# A helical minibinder against an Asticcacaulis TNase-like protein

A tryptophan on a β-strand is the most distinctive residue of this site on a TNase-like domain-containing protein from Asticcacaulis. Around it lie an isoleucine, a histidine and many charged side chains, and a 64-residue minibinder faces them with two helices.

Target sequence: MLSRLVSLCPLLVVMAGPAEAAPRVLSGKAWAIDGDTLVIKGRHIRLFGIDAFEEGQTCGRMACGGKATVALEGLIGKGVITCEQQDIDSYGRVVAICKSSSGVDLGREMVRRGLGVAYRSYSTKYLADEQWAKANKQGAWAHGFDSPLHWRRTHSPT

Starting binder: MIDPDFEEAKKQYKEYLEYNGGKVTKKDHKKFMRKFENIMAESVNKEQYKEYIKIMEEYYKKHQ

Computed backbone of the complex, before any changes:
Amino acid sequence: MLSRLVSLCPLLVVMAGPAEAAPRVLSGKAWAIDGDTLVIKGRHIRLFGIDAFEEGQTCGRMACGGKATVALEGLIGKGVITCEQQDIDSYGRVVAICKSSSGVDLGREMVRRGLGVAYRSYSTKYLADEQWAKANKQGAWAHGFDSPLHWRRTHSPT
Amino acid sequence: MIDPDFEEAKKQYKEYLEYNGGKVTKKDHKKFMRKFENIMAESVNKEQYKEYIKIMEEYYKKHQ
Repeated sequence: MLSRLVSLCPLLVVMAGPAEAAPRVLSGKAWAIDGDTLVIKGRHIRLFGIDAFEEGQTCGRMACGGKATVALEGLIGKGVITCEQQDIDSYGRVVAICKSSSGVDLGREMVRRGLGVAYRSYSTKYLADEQWAKANKQGAWAHGFDSPLHWRRTHSPT
Repeated sequence: MIDPDFEEAKKQYKEYLEYNGGKVTKKDHKKFMRKFENIMAESVNKEQYKEYIKIMEEYYKKHQ
């Protein structure tokens, strides 16, 4: 069935206004593009509410961008990943809360490991997890770092 | 005998192409190739290498 069928139902429906699409859930085996983006069935999915360190980014002596990608791949593992769509960004990517087959919130874990920051201008969901990671000197918090946003502005020629 | 992880990676590559109009970005192609290479480093398999080369050649034909 195509993704466009949410507005039509064969069952008797009482219509009070425009039908709202149910939240889209994407499930499947996944792989990581980088520390905050994964692919399921060819679709790019951005992890909701976080900004992971960029490929090539270092945090003091730590290769925090590379470690972020490796950590996300490890969290994904070989099981089924379930992503609950929250938004579509301006680039057409699904923005989702994704959980491992054991129920681990991938975005939360990346933040708690100090491999990304809470994207607070977008959501406060992971702000407490960021504060925890900072207090416990997890990942980049043990090394000092530029935010991924600031690093992109100063190290990402276009 | 082809490694199940290699077969899964091939499936993911084909699904990617199907969803994205037969296209793959240079960045994502490099990640797929690295994924295939990491799997092949775990085992010696002539058929997997042939499949890897075929995928690489098809990519270069499309992105000259």

All structures are computed, and changes in binding are a prediction model's assessment of each interface, not measurements. Each trial makes substitutions in the reference, the best binder up to that point.

## Trial 1: D5R, E15D, Y19Q

On binder helix 1, D5 forms a salt bridge with target K78, E15 rests on target K41, and Y19 lies against target G42 and R43, hydrogen-bonding to the latter. Replacing all three gives a predicted loss. The variant has no reliable pose. Charge reversal beside K78 may contribute, but the effects cannot be separated.

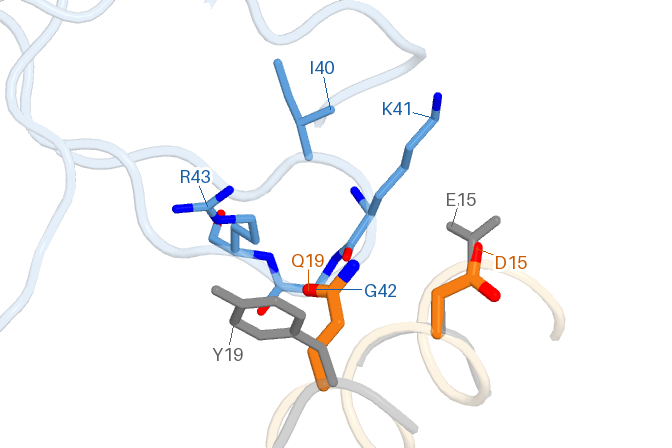
Y19Q and E15D overlaid on the reference pose, with old side chains gray, new ones orange, and target I40, K41, G42 and R43 blue. Throughout, dashed lines are the polar contacts of just the one model drawn; a bond that most other predictions lack is treated as absent in the text.

## Trial 2: Q12K

Binder Q12, on helix 1, leans on target W31. With lysine there, the design is predicted to bind worse and cannot be placed with confidence. A positive charge may be unwelcome so near target K29.

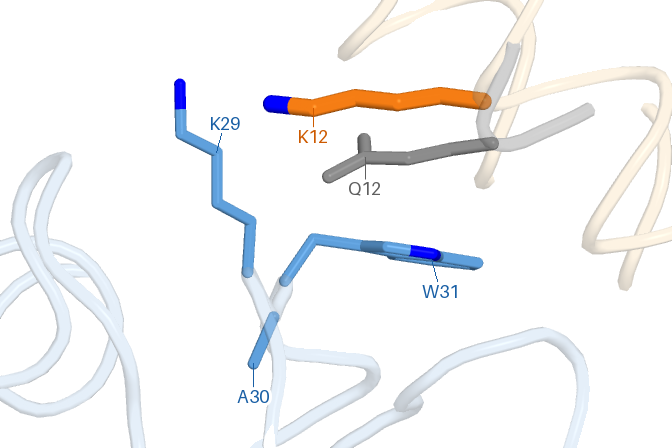
Q12K overlaid on the reference pose, beside target K29, A30 and W31.

## Trial 3: K35L

On helix 2, binder K35 pairs with target E73. Leucine is predicted to be deleterious, leaving the binding mode uncertain. In this background, a hydrophobic side chain probably cannot repay the loss of the salt bridge.

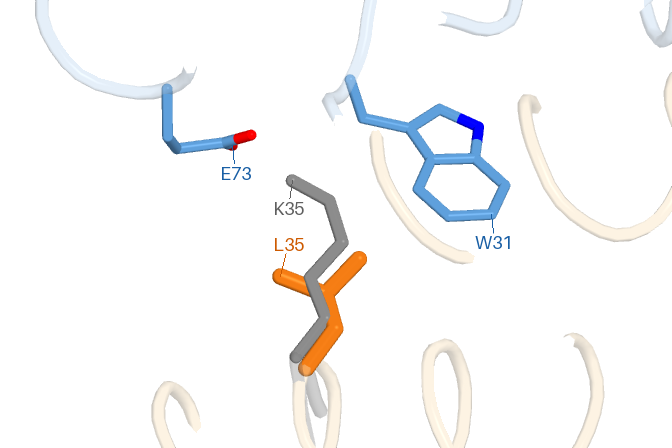
K35L overlaid on the reference pose, near target W31 and E73.

## Trial 4: E8S, N20E, F32L

Binder E8 touches target K29, binder N20 hydrogen-bonds to the backbone of target G42, and binder F32 sits against target W31. The triple substitution is inferior by the score. No dependable pose emerges to show which change is responsible.

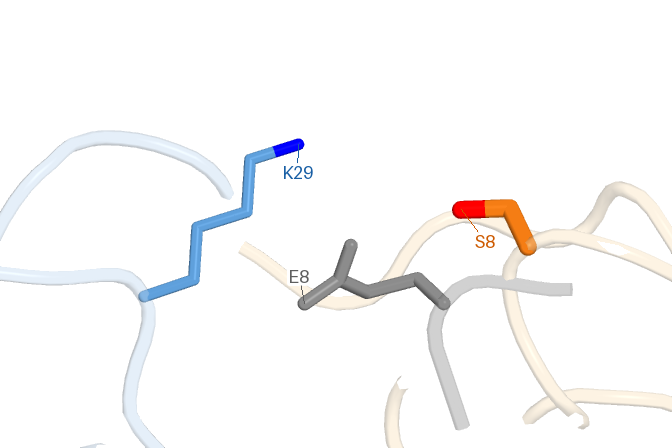
E8S overlaid on the reference pose, next to target K29.

## Trial 5: Y16N

Binder Y16 reaches from helix 1 to target G42 and H44. Asparagine brings a predicted loss and no well-defined complex, perhaps because a short polar group cannot fill the ring's space.

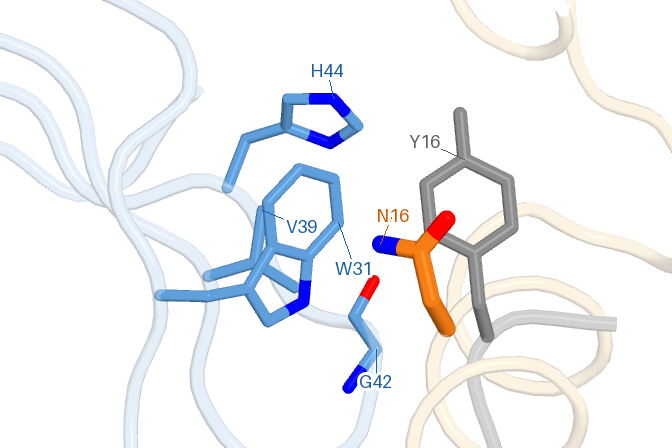
Y16N overlaid on the reference pose, among target W31, V39, G42 and H44.

## Trial 6: K31E

Binder K31, on helix 2, lies across target W31 and I33, hydrogen-bonds to the I33 backbone and pairs with target E55. The glutamate variant is predicted to bind worse. Its placement is uncertain, but a carboxylate would plausibly repel E55 and suit the hydrophobic neighbours poorly.

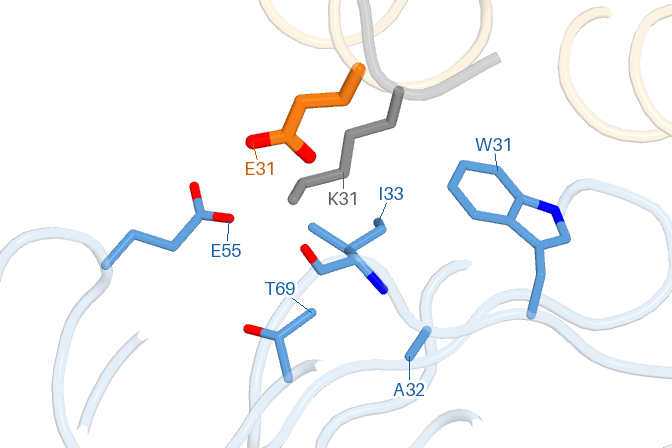
K31E overlaid on the reference pose, with target W31, I33 and E55.

## Trial 7: K31G, F32L, I39R

On binder helix 2, K31 engages target W31, I33 and E55, F32 also touches the tryptophan, and I39 has no consistent partner. Together the substitutions give a large predicted gain, and this becomes the reference.

Binder G31 only grazes target W31 and A32, L32 keeps the tryptophan contact, and R39 meets target K78. Binder Q12 gains a hydrogen bond to the backbone of target K29, while binder K35 loses its bridge to target E73. Removing the long lysine may let the helix settle better, though no substitution is isolated here.

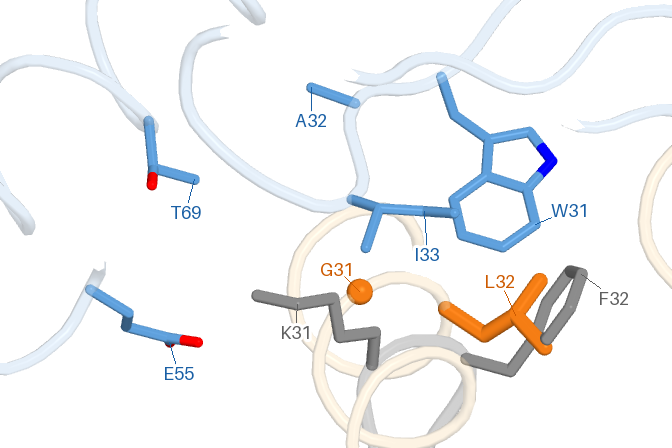
K31G and F32L with target W31, A32, I33, E55 and T69.

## Trial 8: M33I

Binder M33, on helix 2, makes no lasting contact with the target. With isoleucine, the modelled interface deteriorates. The new residue has no partner either, and binder Q12 stops packing against target K29. The effect is presumably indirect, as β-branched residues fit helices less comfortably.

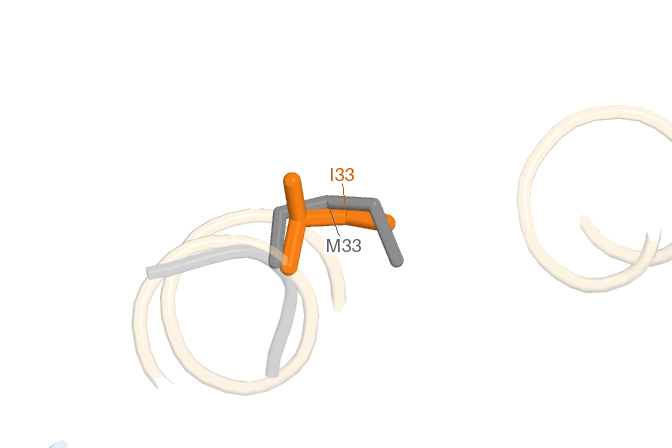
M33I, with no target residue close enough to draw.

## Trial 9: E15W, Y16I, Y19W

Along binder helix 1, E15 touches target K41, Y16 target W31 and G42, and Y19 target G42 and R43. The combination is predicted to be deleterious.

Binder W15 still meets K41, I16 keeps only W31, and W19 trades the hydrogen bond to R43 for one to the K41 backbone. New hydrogen bonds appear elsewhere, but binder D5 and E8 release target K78 and K29, suggesting that the altered bulk shifts the helix.

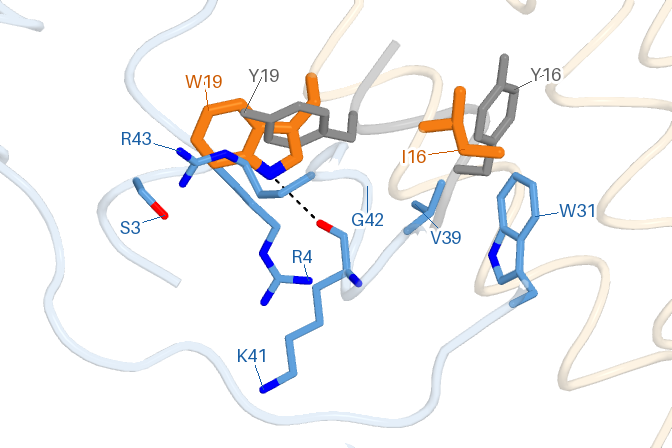
Y19W and Y16I with target W31, K41, G42 and R43.

## Trial 10: D28L, K35I, R39T

On binder helix 2, D28 touches target I33 and hydrogen-bonds to target H44, K35 rests on target W31, and R39 on target K78. The result is a large predicted loss, with no trustworthy pose. Leucine cannot keep the bond to H44, although the other substitutions may matter as much.

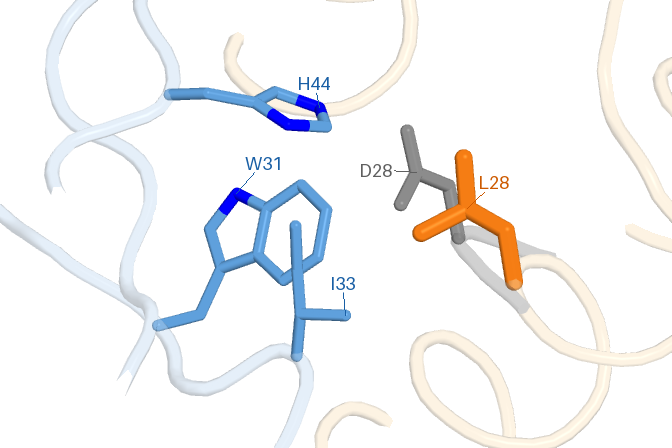
D28L with target W31, I33 and H44.

## Trial 11: Q12G

Binder Q12 now contacts target W31 and K29, including the K29 backbone. Glycine is inferior by the score. It makes no stable contact, and binder E15 slips off target K41. Lost packing and a more flexible helix are both likely costs.

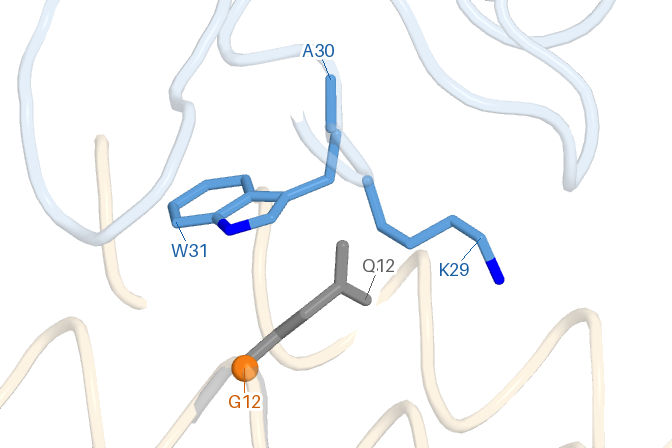
Q12G beside target K29, A30 and W31.

## Trial 12: G31A

Binder G31 only brushes target W31 and A32. With alanine, the modelled interface improves greatly, and the variant becomes the reference. The methyl group sits against target I33, although binder Q12 loses its contacts with target K29. Alanine probably fills a small hydrophobic gap while stabilizing the helix.

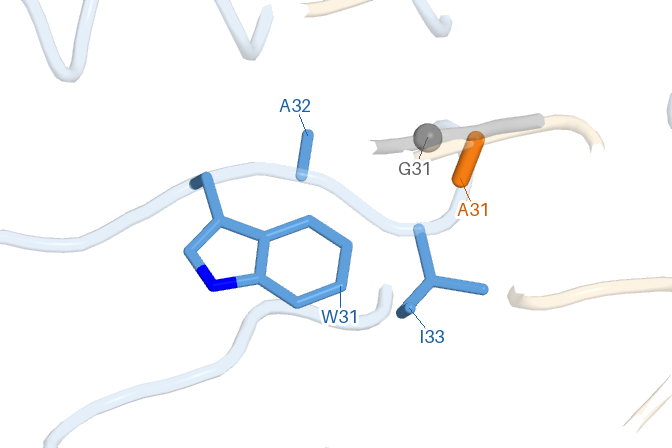
G31A with target W31, A32 and I33.

## Trial 13: R39N

In this reference, binder R39 has no persistent partner. Asparagine gives a predicted loss. It touches target K78, and binder K35 regains its bridge to target E73, while binder K27 loses packing against target D34. These mixed changes do not clearly explain the result.

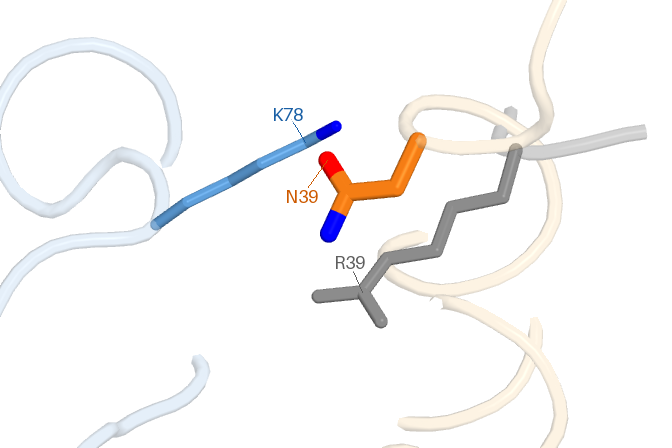
R39N next to target K78.

## Trial 14: E8W, K27H, R34L

Binder E8 touches target K29. On binder helix 2, K27 lies along target I33 and pairs with target D34, while R34 hydrogen-bonds to the I33 backbone and touches target T69. The variant is predicted to bind far worse.

Binder W8 and L34 scarcely reach the target, and H27 keeps I33 but exchanges the salt bridge for a hydrogen bond to target E55. Binder D5 also loses its bridge to target K78. Giving up several polar anchors at once is a plausible cause.

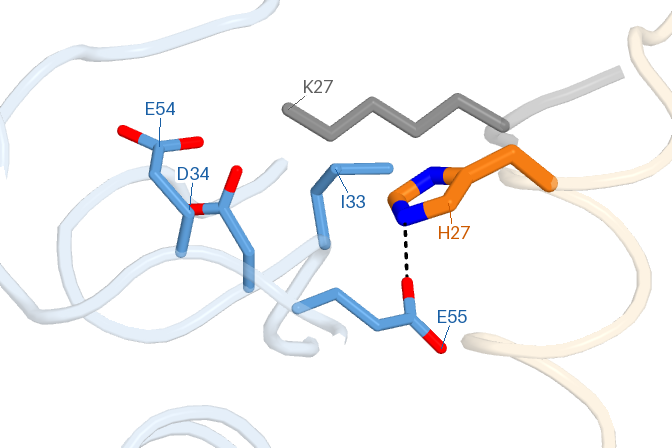
K27H with target I33, D34, E54 and E55.

## Trial 15: K27T

Here binder K27, the partner of target I33 and D34, changes alone. Threonine is predicted to be deleterious. It just skims I33 and misses D34, suggesting that lysine's reach and charge are useful.

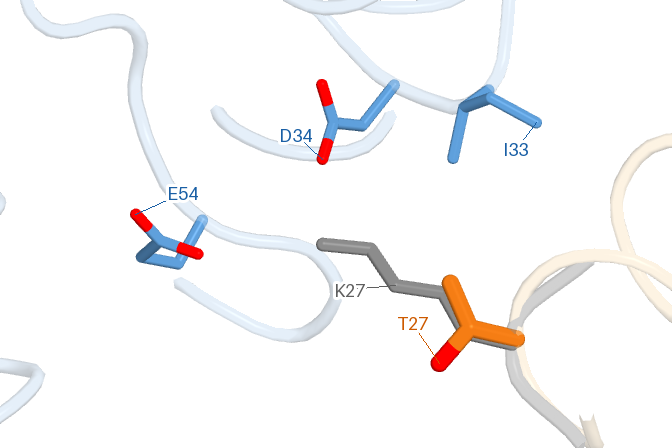
K27T with target I33, D34 and E54.

## Trial 16: Q12M

Binder Q12 rests on target W31. With methionine, the modelled interface deteriorates. Yet the new side chain touches both target K29 and W31, and binder E8 gains a salt bridge to K29. The contacts do not explain the loss, though glutamine's neutral amide may suit this spot.

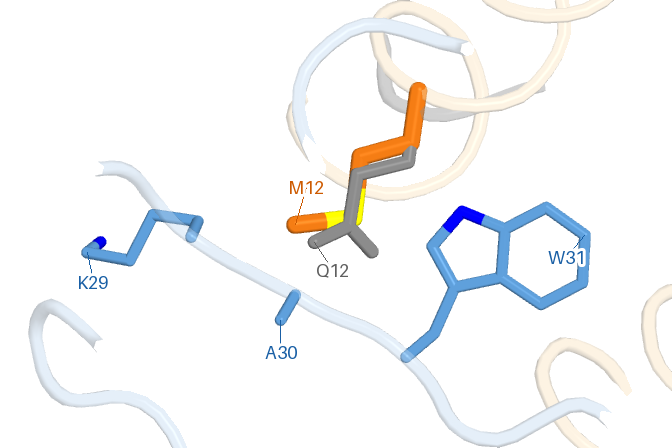
Q12M beside target K29, A30 and W31.

## Trial 17: K35L

Binder K35 now lies on target W31, without a bridge to target E73. Leucine is predicted to be beneficial and is carried forward. It keeps the W31 contact, binder A31 joins it there, and binder Q12 recovers its bond to the backbone of target K29. Unlike in trial 3, there is no salt bridge to sacrifice, which probably lets hydrophobic packing pay off.

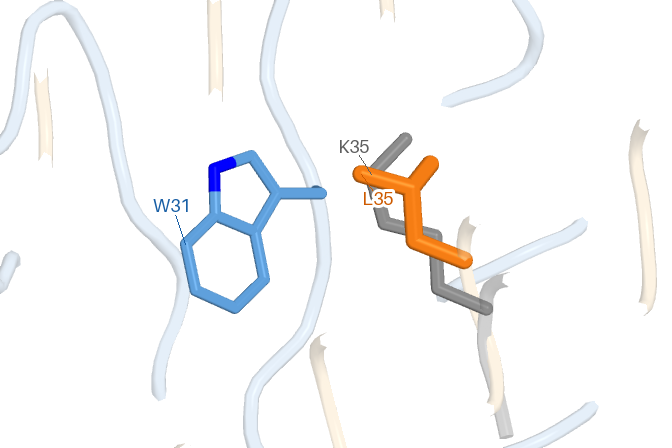
K35L against target W31.

## What the predictions favor

The best design comes from trial 17. It differs from the start by K31A, F32L, K35L and I39R, has a confidently modelled interface, and is predicted to bind far better.

Final binder: MIDPDFEEAKKQYKEYLEYNGGKVTKKDHKALMRLFENRMAESVNKEQYKEYIKIMEEYYKKHQ

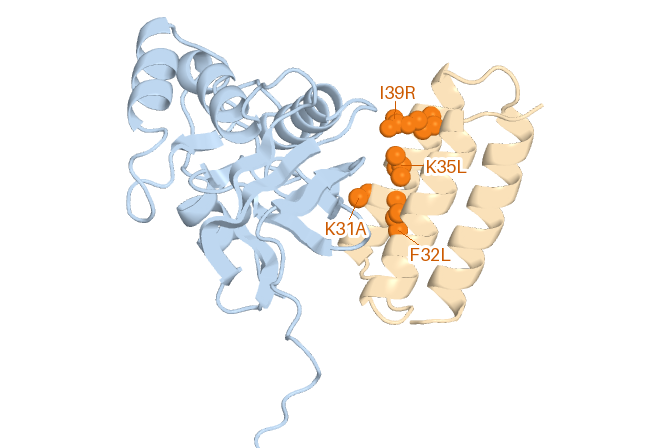
The final complex, with the target pale blue, the binder pale orange and side chains that differ from the start as orange spheres.

The predictions favor a compact hydrophobic patch over target W31 and I33: alanine at binder position 31 and leucines at 32 and 35, flanked by Q12 and the Y16 ring. Leucine at 35 helps only in the background where lysine's salt bridge is already gone, and leucine at 32 is never tested alone.

Around this patch, the favored design is polar and complementary in charge. Binder K27, K30 and R34 pair with target D34, E55 and E73, respectively, and binder D5 and E42 pair with target K78, which binder R39 also touches. Binder Y19, N20 and D28 hydrogen-bond to target R43, the G42 backbone and H44. Many of these contacts are probed only in combination, or not at all.

On the binder, the predictions disfavor a long charged residue at 31, lysine, glycine or methionine at 12, shorter side chains at 16, 27 or 39, isoleucine at 33, and replacing several polar residues of the rim with hydrophobic ones.